Reading antibody substitutions against a HIRAN domain protein

The target is a HIRAN domain-containing protein from Sphingomonadaceae, and the sequence here may be just one domain of it. The site combines a helical surface with neighboring strands and loops, mixing hydrophobic and charged side chains. The binder is an antibody Fv. Nothing here comes from experiment: both the structures and the effects on binding are computed predictions.

Target sequence: MPAQITLPIVGTPFPNKNPKLPTRQFALELCEPGDPVTLRPDPSNTHDEHAIEVLNSRDMMMGYIPANRAVYVGMRLRRGAVSAIFQGRSARGGFIRIAFDGEEPVLPPDPADQTVADEFEPDPEYPDDWGA

Starting Fv: VH: EVQLQQSGVELVRAGSSVKMSCKASGYTFTDYFINWVKQRPGQGLEWIGYNIPDLDGAAYNEKFKGKTTLTVDKSSSTAYMQLRSLTSEDSAVYFCARNPLDDPYFYFDYWGQGTTLTVSS VL: DIQMTQIPSSLSASLGDRVSISCRASQDIRRFLNWYQQKPDGTIKLLIYFASNLHSGVPSRFSGSGSGTDYSLTISNLEQEDIATYFCQQYGKLPLTFGGGTKLEIK

The predicted pose of the binder on its target:
Amino acid sequence: MPAQITLPIVGTPFPNKNPKLPTRQFALELCEPGDPVTLRPDPSNTHDEHAIEVLNSRDMMMGYIPANRAVYVGMRLRRGAVSAIFQGRSARGGFIRIAFDGEEPVLPPDPADQTVADEFEPDPEYPDDWGA
Amino acid sequence: EVQLQQSGVELVRAGSSVKMSCKASGYTFTDYFINWVKQRPGQGLEWIGYNIPDLDGAAYNEKFKGKTTLTVDKSSSTAYMQLRSLTSEDSAVYFCARNPLDDPYFYFDYWGQGTTLTVSS
Amino acid sequence: DIQMTQIPSSLSASLGDRVSISCRASQDIRRFLNWYQQKPDGTIKLLIYFASNLHSGVPSRFSGSGSGTDYSLTISNLEQEDIATYFCQQYGKLPLTFGGGTKLEIK
């Protein structure tokens, strides 16, 4: 089983509900590879009860865990220690590296992950951030 | 070689329940989700949800939450789908299909052969 | 839910022909789209993932293209084994949804 996974951050182009908060793109632009990332469940989200927010090291919202992985990541968060780091930027967002069971996340060395990041597009239908 | 071997044809009465299986081989069972897909003639394909073998969990399409239960037996590398309160609308071919847990893409690279369910009144 | 519209619902073509199958999403799915082949015996195989990436072992006569809401699968130099029903599938938003299918006959 994989000890660590790489996931895209989705929803970065969409505005935060509170327009006074930093934009998600700005929050992402502050990140460097290896920076700590916080995963925060948002069970009150009216569009997806499994939604998990992705925050930079300054607790600024960058987006969400992809909906197709949110149940899995949510279960891992409830069952043990989960740690994440910023992996890298792409033309349309960013990627994070997630480690489970108290392990330290380690940036992958494989250039193929970066190629996927450059072509990956955020989910345009991710829930209205107004419910986050 | 990767294989998903599904259980055989089911002919059942309306109102009853059925449990079908999807046995995986040729790969590490806990490295993949097992998705379930319904195929009715003229209605195309509908995604039901997926088993999370690693965690003995499941995720569901909202449309199917009251109809289905997805479980696994890790010791036999087998995923199960139970359908309850069967009606004629449940008559279909049901496929299992895997997708990798650690992949930014979400695609079904291997499919079972399908289980045909016929619900009689 | 994102609706996936496939056109045509069926088509008939000759061996060696080039055909294209259209798949349109009701919303922008940003290339989060796969293509599958279902043979007459019911078996299903992945052909294309992420709109244009050819899955391992799939003949190069298959290709995918598109972005936004509009996608296509192209089969060049049709062979007898290409008799099948073809489905697109989006994963840009849950629930995952499929096109209605395109039945290809060779005659």

Numbering runs sequentially along each chain, without an antibody numbering scheme. Binder residues are labeled VH or VL, and unlabeled residues belong to the target. Initially, CDR-H2 lies against the helix around Tyr72, CDR-H3 surrounds Arg69 and reaches the strand at Ile5 and Thr6, and VL mostly faces the acidic C-terminal tail. Each mutant is compared with the parent sequence, meaning the best design so far.

When alanine in place of VL Gly92 is modeled, the complex is essentially unaffected. This CDR-L3 glycine only grazes Asp123, and alanine finds no lasting partner. Elsewhere, VH Phe33 loses Arg69 and VH Pro104 loses Val116, at no apparent cost. The parent sequence stays.

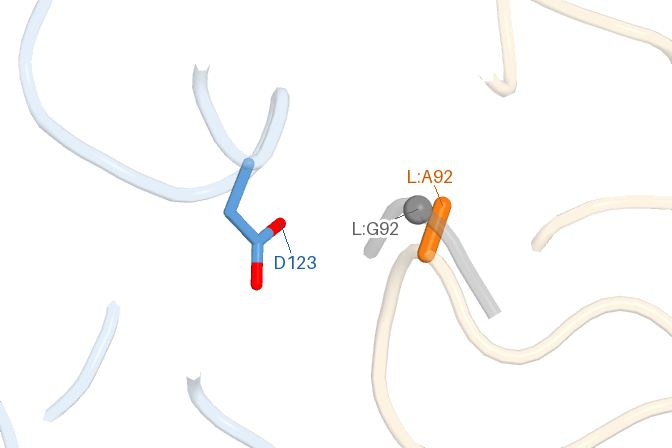
Alanine in place of VL Gly92 near Asp123, with the old side chain gray, the new one orange and target residues blue. Dashes in these pictures mark polar contacts in a single prediction; a bond that most other predictions lack is treated as absent in the text.

Lysine in place of VL Gln27 is predicted to be neutral for binding. The CDR-L1 glutamine has no stable contact, whereas lysine forms a salt bridge with Asp128. An exposed ion pair may be worth little, and contacts with Val116 and Phe120 lapse elsewhere. Glutamine is retained.

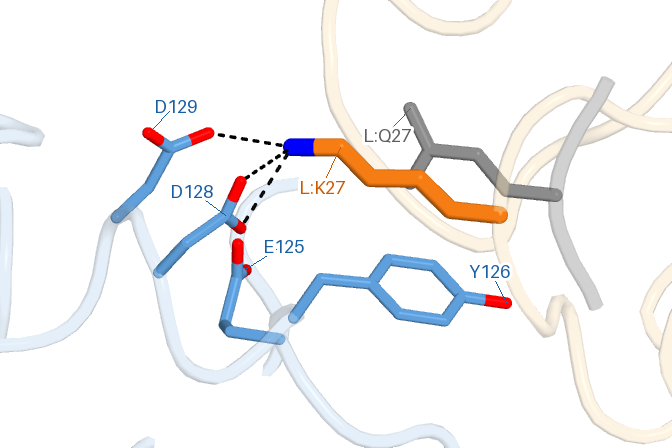
Lysine in place of VL Gln27, with Glu125, Tyr126, Asp128 and Asp129.

With phenylalanine in place of VH Tyr50, the modeled hold on the target loosens sharply. The CDR-H2 tyrosine hydrogen-bonds to the backbone of Asn68, and phenylalanine lacks the necessary hydroxyl. That bond is probably an anchor, although the mutant cannot be placed reliably enough to see what happens. Tyrosine stays.

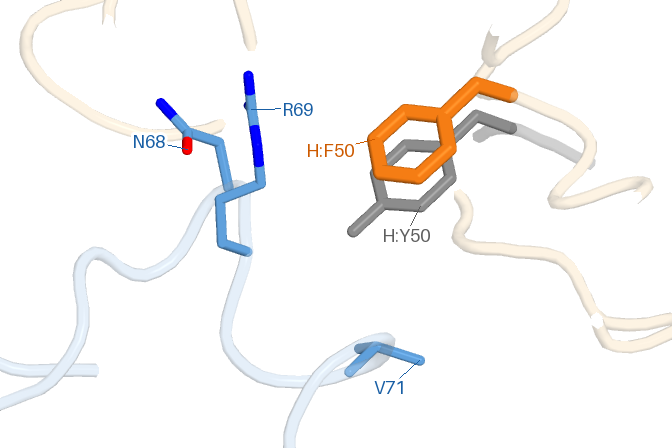
Phenylalanine in place of VH Tyr50, with Asn68, Arg69 and Val71.

Another mutant puts tryptophan in place of VH Leu55, and the outcome is a steep decline in predicted binding. This CDR-H2 leucine nestles against Tyr72, Met75, Arg76 and Arg79, and its backbone hydrogen-bonds to Arg79. The mutant's binding geometry is uncertain, but a rigid indole may simply be too large for that stretch of helix. The substitution is dropped.

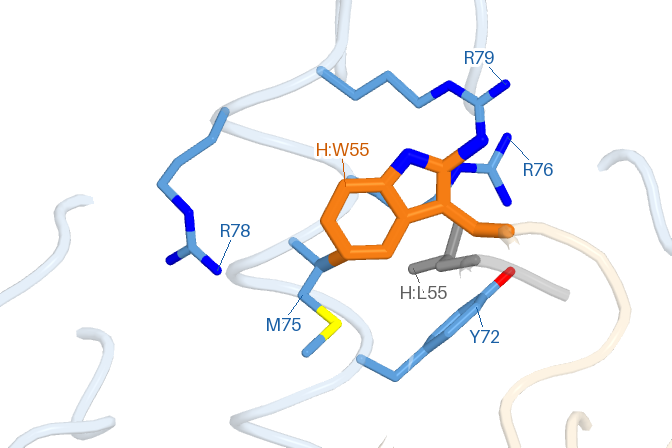
Tryptophan in place of VH Leu55, with Tyr72, Met75, Arg76, Arg78 and Arg79.

For arginine in place of VH Asn99, computed binding is much lower. The CDR-H3 asparagine only brushes Arg69, and the mutant yields no trustworthy arrangement. A long, positive side chain could crowd the loop or repel Arg69, so light contact need not mean spare room. Asparagine is kept.

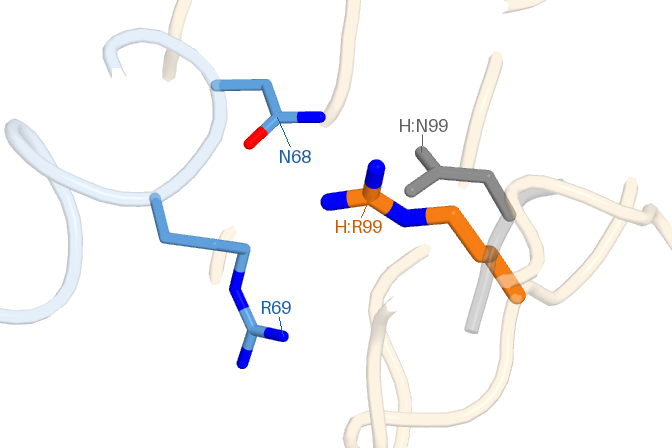
Arginine in place of VH Asn99, with Asn68 and Arg69.

The modeled complex suggests that valine in place of VH Thr28, together with lysine in place of VH Leu55, greatly loosens binding. The CDR-H1 threonine only skims Met1, while lysine exchanges the leucine's hydrophobic fit for a positive charge near Arg76 and Arg79. Given the tryptophan result, VH position 55 is the likelier cause, but the pair is not separated and its placement is unreliable. Neither is kept.

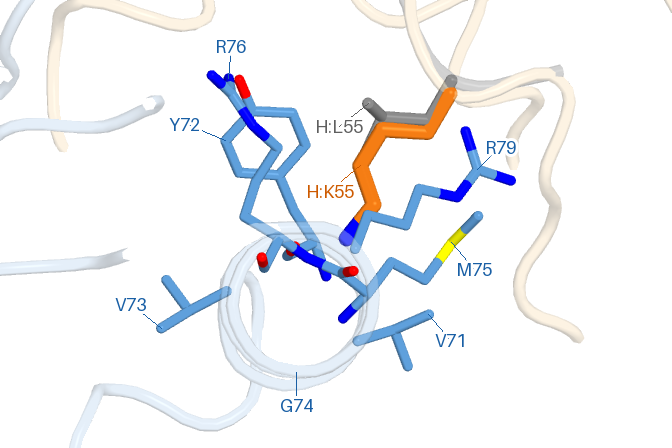
Lysine in place of VH Leu55, overlaid on the parent's pose, with the target from Val71 to Arg76 and Arg79.

When serine in place of VL Lys93 is modeled, the complex is about as stable as before. The CDR-L3 lysine rests against Glu125, while the shorter serine holds no contact. VL Arg30 picks up Asp123, and VH Pro104 loses Val116. The lysine's contact seems dispensable, but the parent sequence stands.

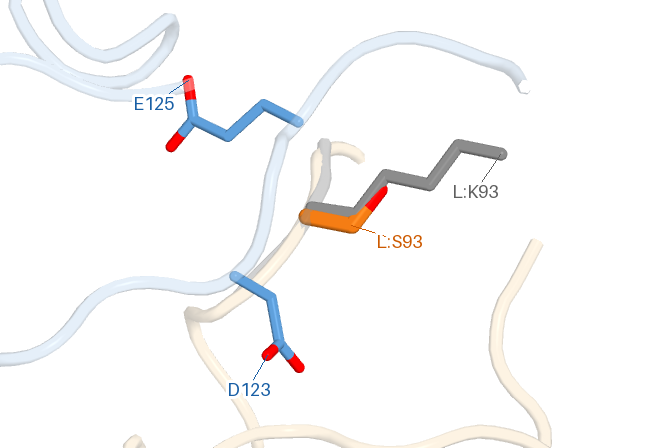
Serine in place of VL Lys93, with Asp123 and Glu125.

Methionine in place of VL Phe32 is predicted to make little difference to binding. The CDR-L1 ring lies against Phe120 and Glu121, whereas methionine just reaches Val10. VH Asp102 gains a salt bridge with Arg97, and VH Tyr105 loses Val116. Again, the tail contacts look exchangeable. Phenylalanine remains.

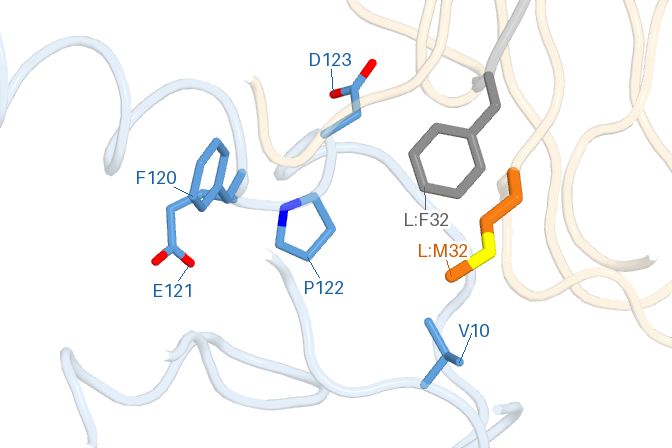
Methionine in place of VL Phe32, with Val10, Phe120, Glu121, Pro122 and Asp123.

With methionine in place of VH Ile52 and asparagine in place of VL Tyr91, the predicted hold loosens. In CDR-H2, isoleucine covers Val71 and Tyr72, while methionine meets Tyr72 and Met75. In CDR-L3, the tyrosine's faint contact with Asn68 gives way to a hydrogen bond from the asparagine's backbone. The binder shifts, gaining contact at Ile5 but losing some at Val116 and Glu119, and VH Ala59 also leaves Val71. Uncovering Val71 may be the cost, though neither substitution can be blamed alone. Both are discarded.

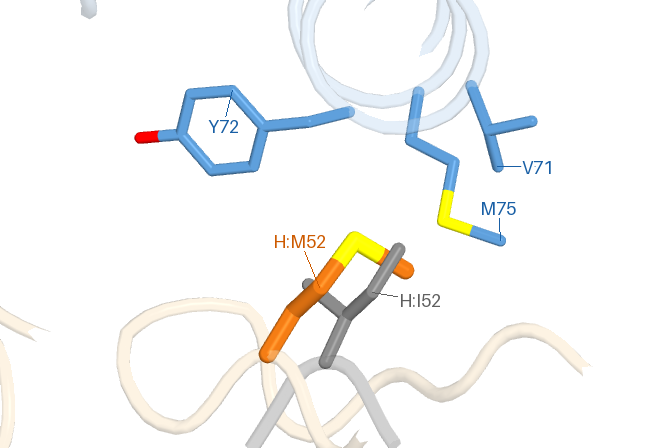
Methionine in place of VH Ile52, with Val71, Tyr72 and Met75.

CDR-H3 receives alanine in place of VH Pro100, and the outcome is an improvement in predicted binding. Both residues hydrogen-bond to Arg69 through their backbone, so the contacts do not explain the gain. Removing the proline ring may let the loop settle more comfortably. This mutant becomes the parent sequence.

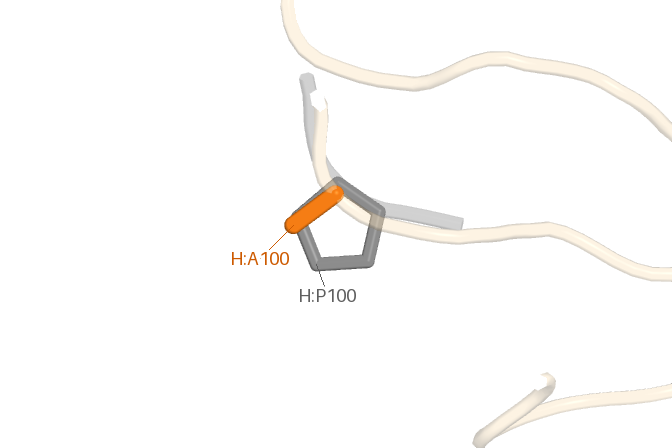
Alanine in place of VH Pro100, with no target residue close enough to draw.

For tyrosine in place of VH Ala59 plus glutamine in place of VH Asp102, computed binding is lower. The CDR-H2 tyrosine keeps alanine's contact with Val71 and adds His50, while VH Ile52 gains Met75. In CDR-H3, glutamine still touches Ile5 but loses aspartate's hydrogen bond to the Thr6 backbone. Its extra methylene may misplace the polar group, although the bulky tyrosine could also be responsible. Neither carries forward.

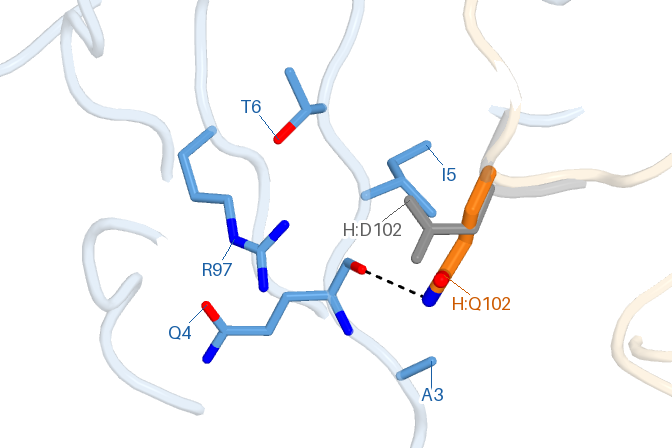
Glutamine in place of VH Asp102, with Ala3, Gln4, Ile5, Thr6 and Arg97.

The modeled complex suggests that aspartate in place of VL Arg30 tightens binding. In the current parent sequence, this CDR-L1 arginine leans on Tyr126. Aspartate instead forms a salt bridge with Arg92, and the binder repositions. VL Phe32 meets Val10, VH Pro104 meets Thr6 and VH Leu55 meets Arg79, while VH Tyr105 leaves Phe120. The charge reversal plausibly helps by engaging the body of the domain instead of the tail. This is the new parent sequence.

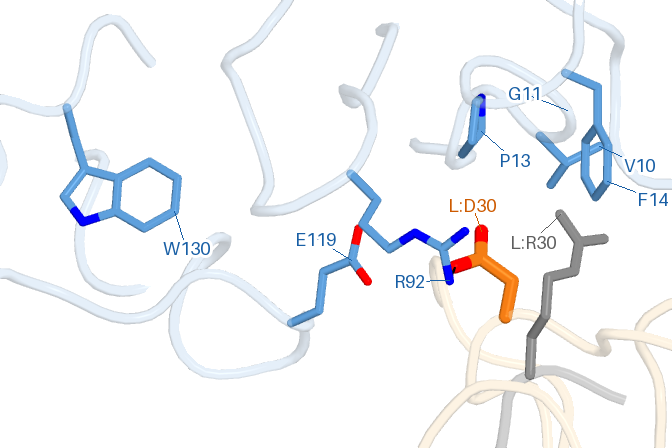
Aspartate in place of VL Arg30, with Val10, Pro13, Phe14, Arg92, Glu119 and Trp130.

When methionine in place of VH Asp54 is modeled, the complex is strongly destabilized. The CDR-H2 aspartate touches Met1 and Tyr72, hydrogen-bonds to Tyr72 and forms a salt bridge with Arg76. Methionine can make neither polar interaction and only grazes Tyr72 and Arg76. The binder moves, with VH Thr30 losing its hydrogen bond to Met1 and VH Pro104 leaving Thr6. The carboxylate appears to secure the loop on the helix, and it stays.

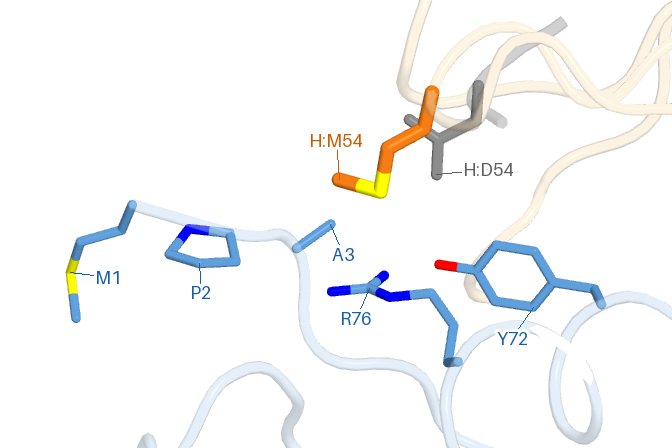
Methionine in place of VH Asp54, with Met1, Pro2, Ala3, Tyr72 and Arg76.

Asparagine in place of VH Asp102, combined with alanine in place of VL Gly92, is predicted to benefit binding. Asparagine gives up the salt bridge that aspartate makes with Arg97 in this parent, but keeps Ile5 and hydrogen-bonds to the backbones of both Gln4 and Thr6. Alanine lightly touches Ala67, where glycine had no partner. As the binder shifts, VH Tyr105 gains Val116 and contacts with Met1 and Pro2 fall away. An amide that can donate hydrogen bonds, on a shorter arm than glutamine's, may suit this strand. Alanine alone was neutral, but in a different parent, so the credit remains shared. Both are kept.

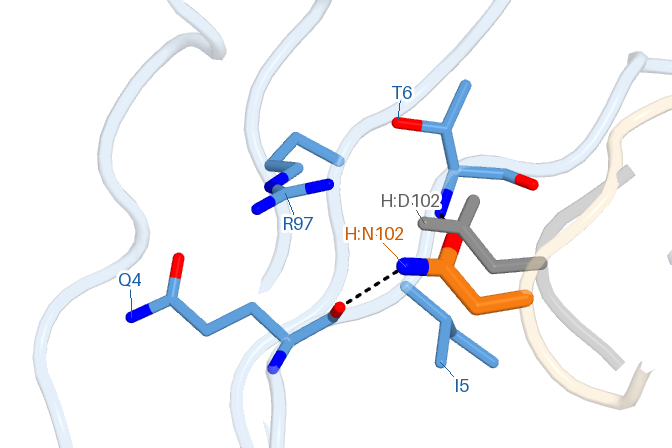
Asparagine in place of VH Asp102, with Gln4, Ile5, Thr6 and Arg97.

That mutant is the best overall, carrying VH Ala100, VH Asn102, VL Asp30 and VL Ala92. It is predicted to bind far better than the starting Fv, with a confidently modeled interface.

Final Fv: VH: EVQLQQSGVELVRAGSSVKMSCKASGYTFTDYFINWVKQRPGQGLEWIGYNIPDLDGAAYNEKFKGKTTLTVDKSSSTAYMQLRSLTSEDSAVYFCARNALNDPYFYFDYWGQGTTLTVSS VL: DIQMTQIPSSLSASLGDRVSISCRASQDIDRFLNWYQQKPDGTIKLLIYFASNLHSGVPSRFSGSGSGTDYSLTISNLEQEDIATYFCQQYAKLPLTFGGGTKLEIK

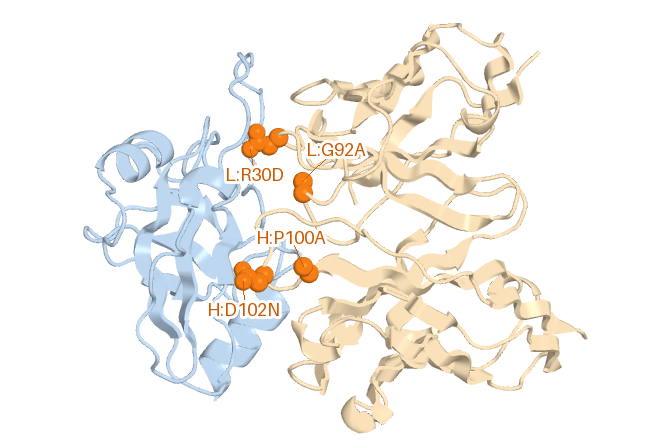
The final complex, with the target pale blue, the binder pale orange and side chains that differ from the start as orange spheres.

The predictions favor a binder built around Asn68, Arg69 and the adjoining helix. That means a tyrosine hydroxyl at VH 50 for the Asn68 backbone, a carboxylate at VH 54 for Tyr72 and Arg76, and moderately sized aliphatic side chains at VH 52 and VH 55 for Val71, Tyr72 and Met75. CDR-H3 holds Arg69 through its backbone, with alanine preferred to proline at VH 100 and a short polar side chain at VH 102 facing the Gln4 to Thr6 backbone. An acidic residue at VL 30 complements Arg92.

The models argue against removing the polar anchors in CDR-H2, and against adding bulk or positive charge beside Arg69, Arg76 and Arg79. Simply adding or trimming contacts with the acidic tail makes little predicted difference.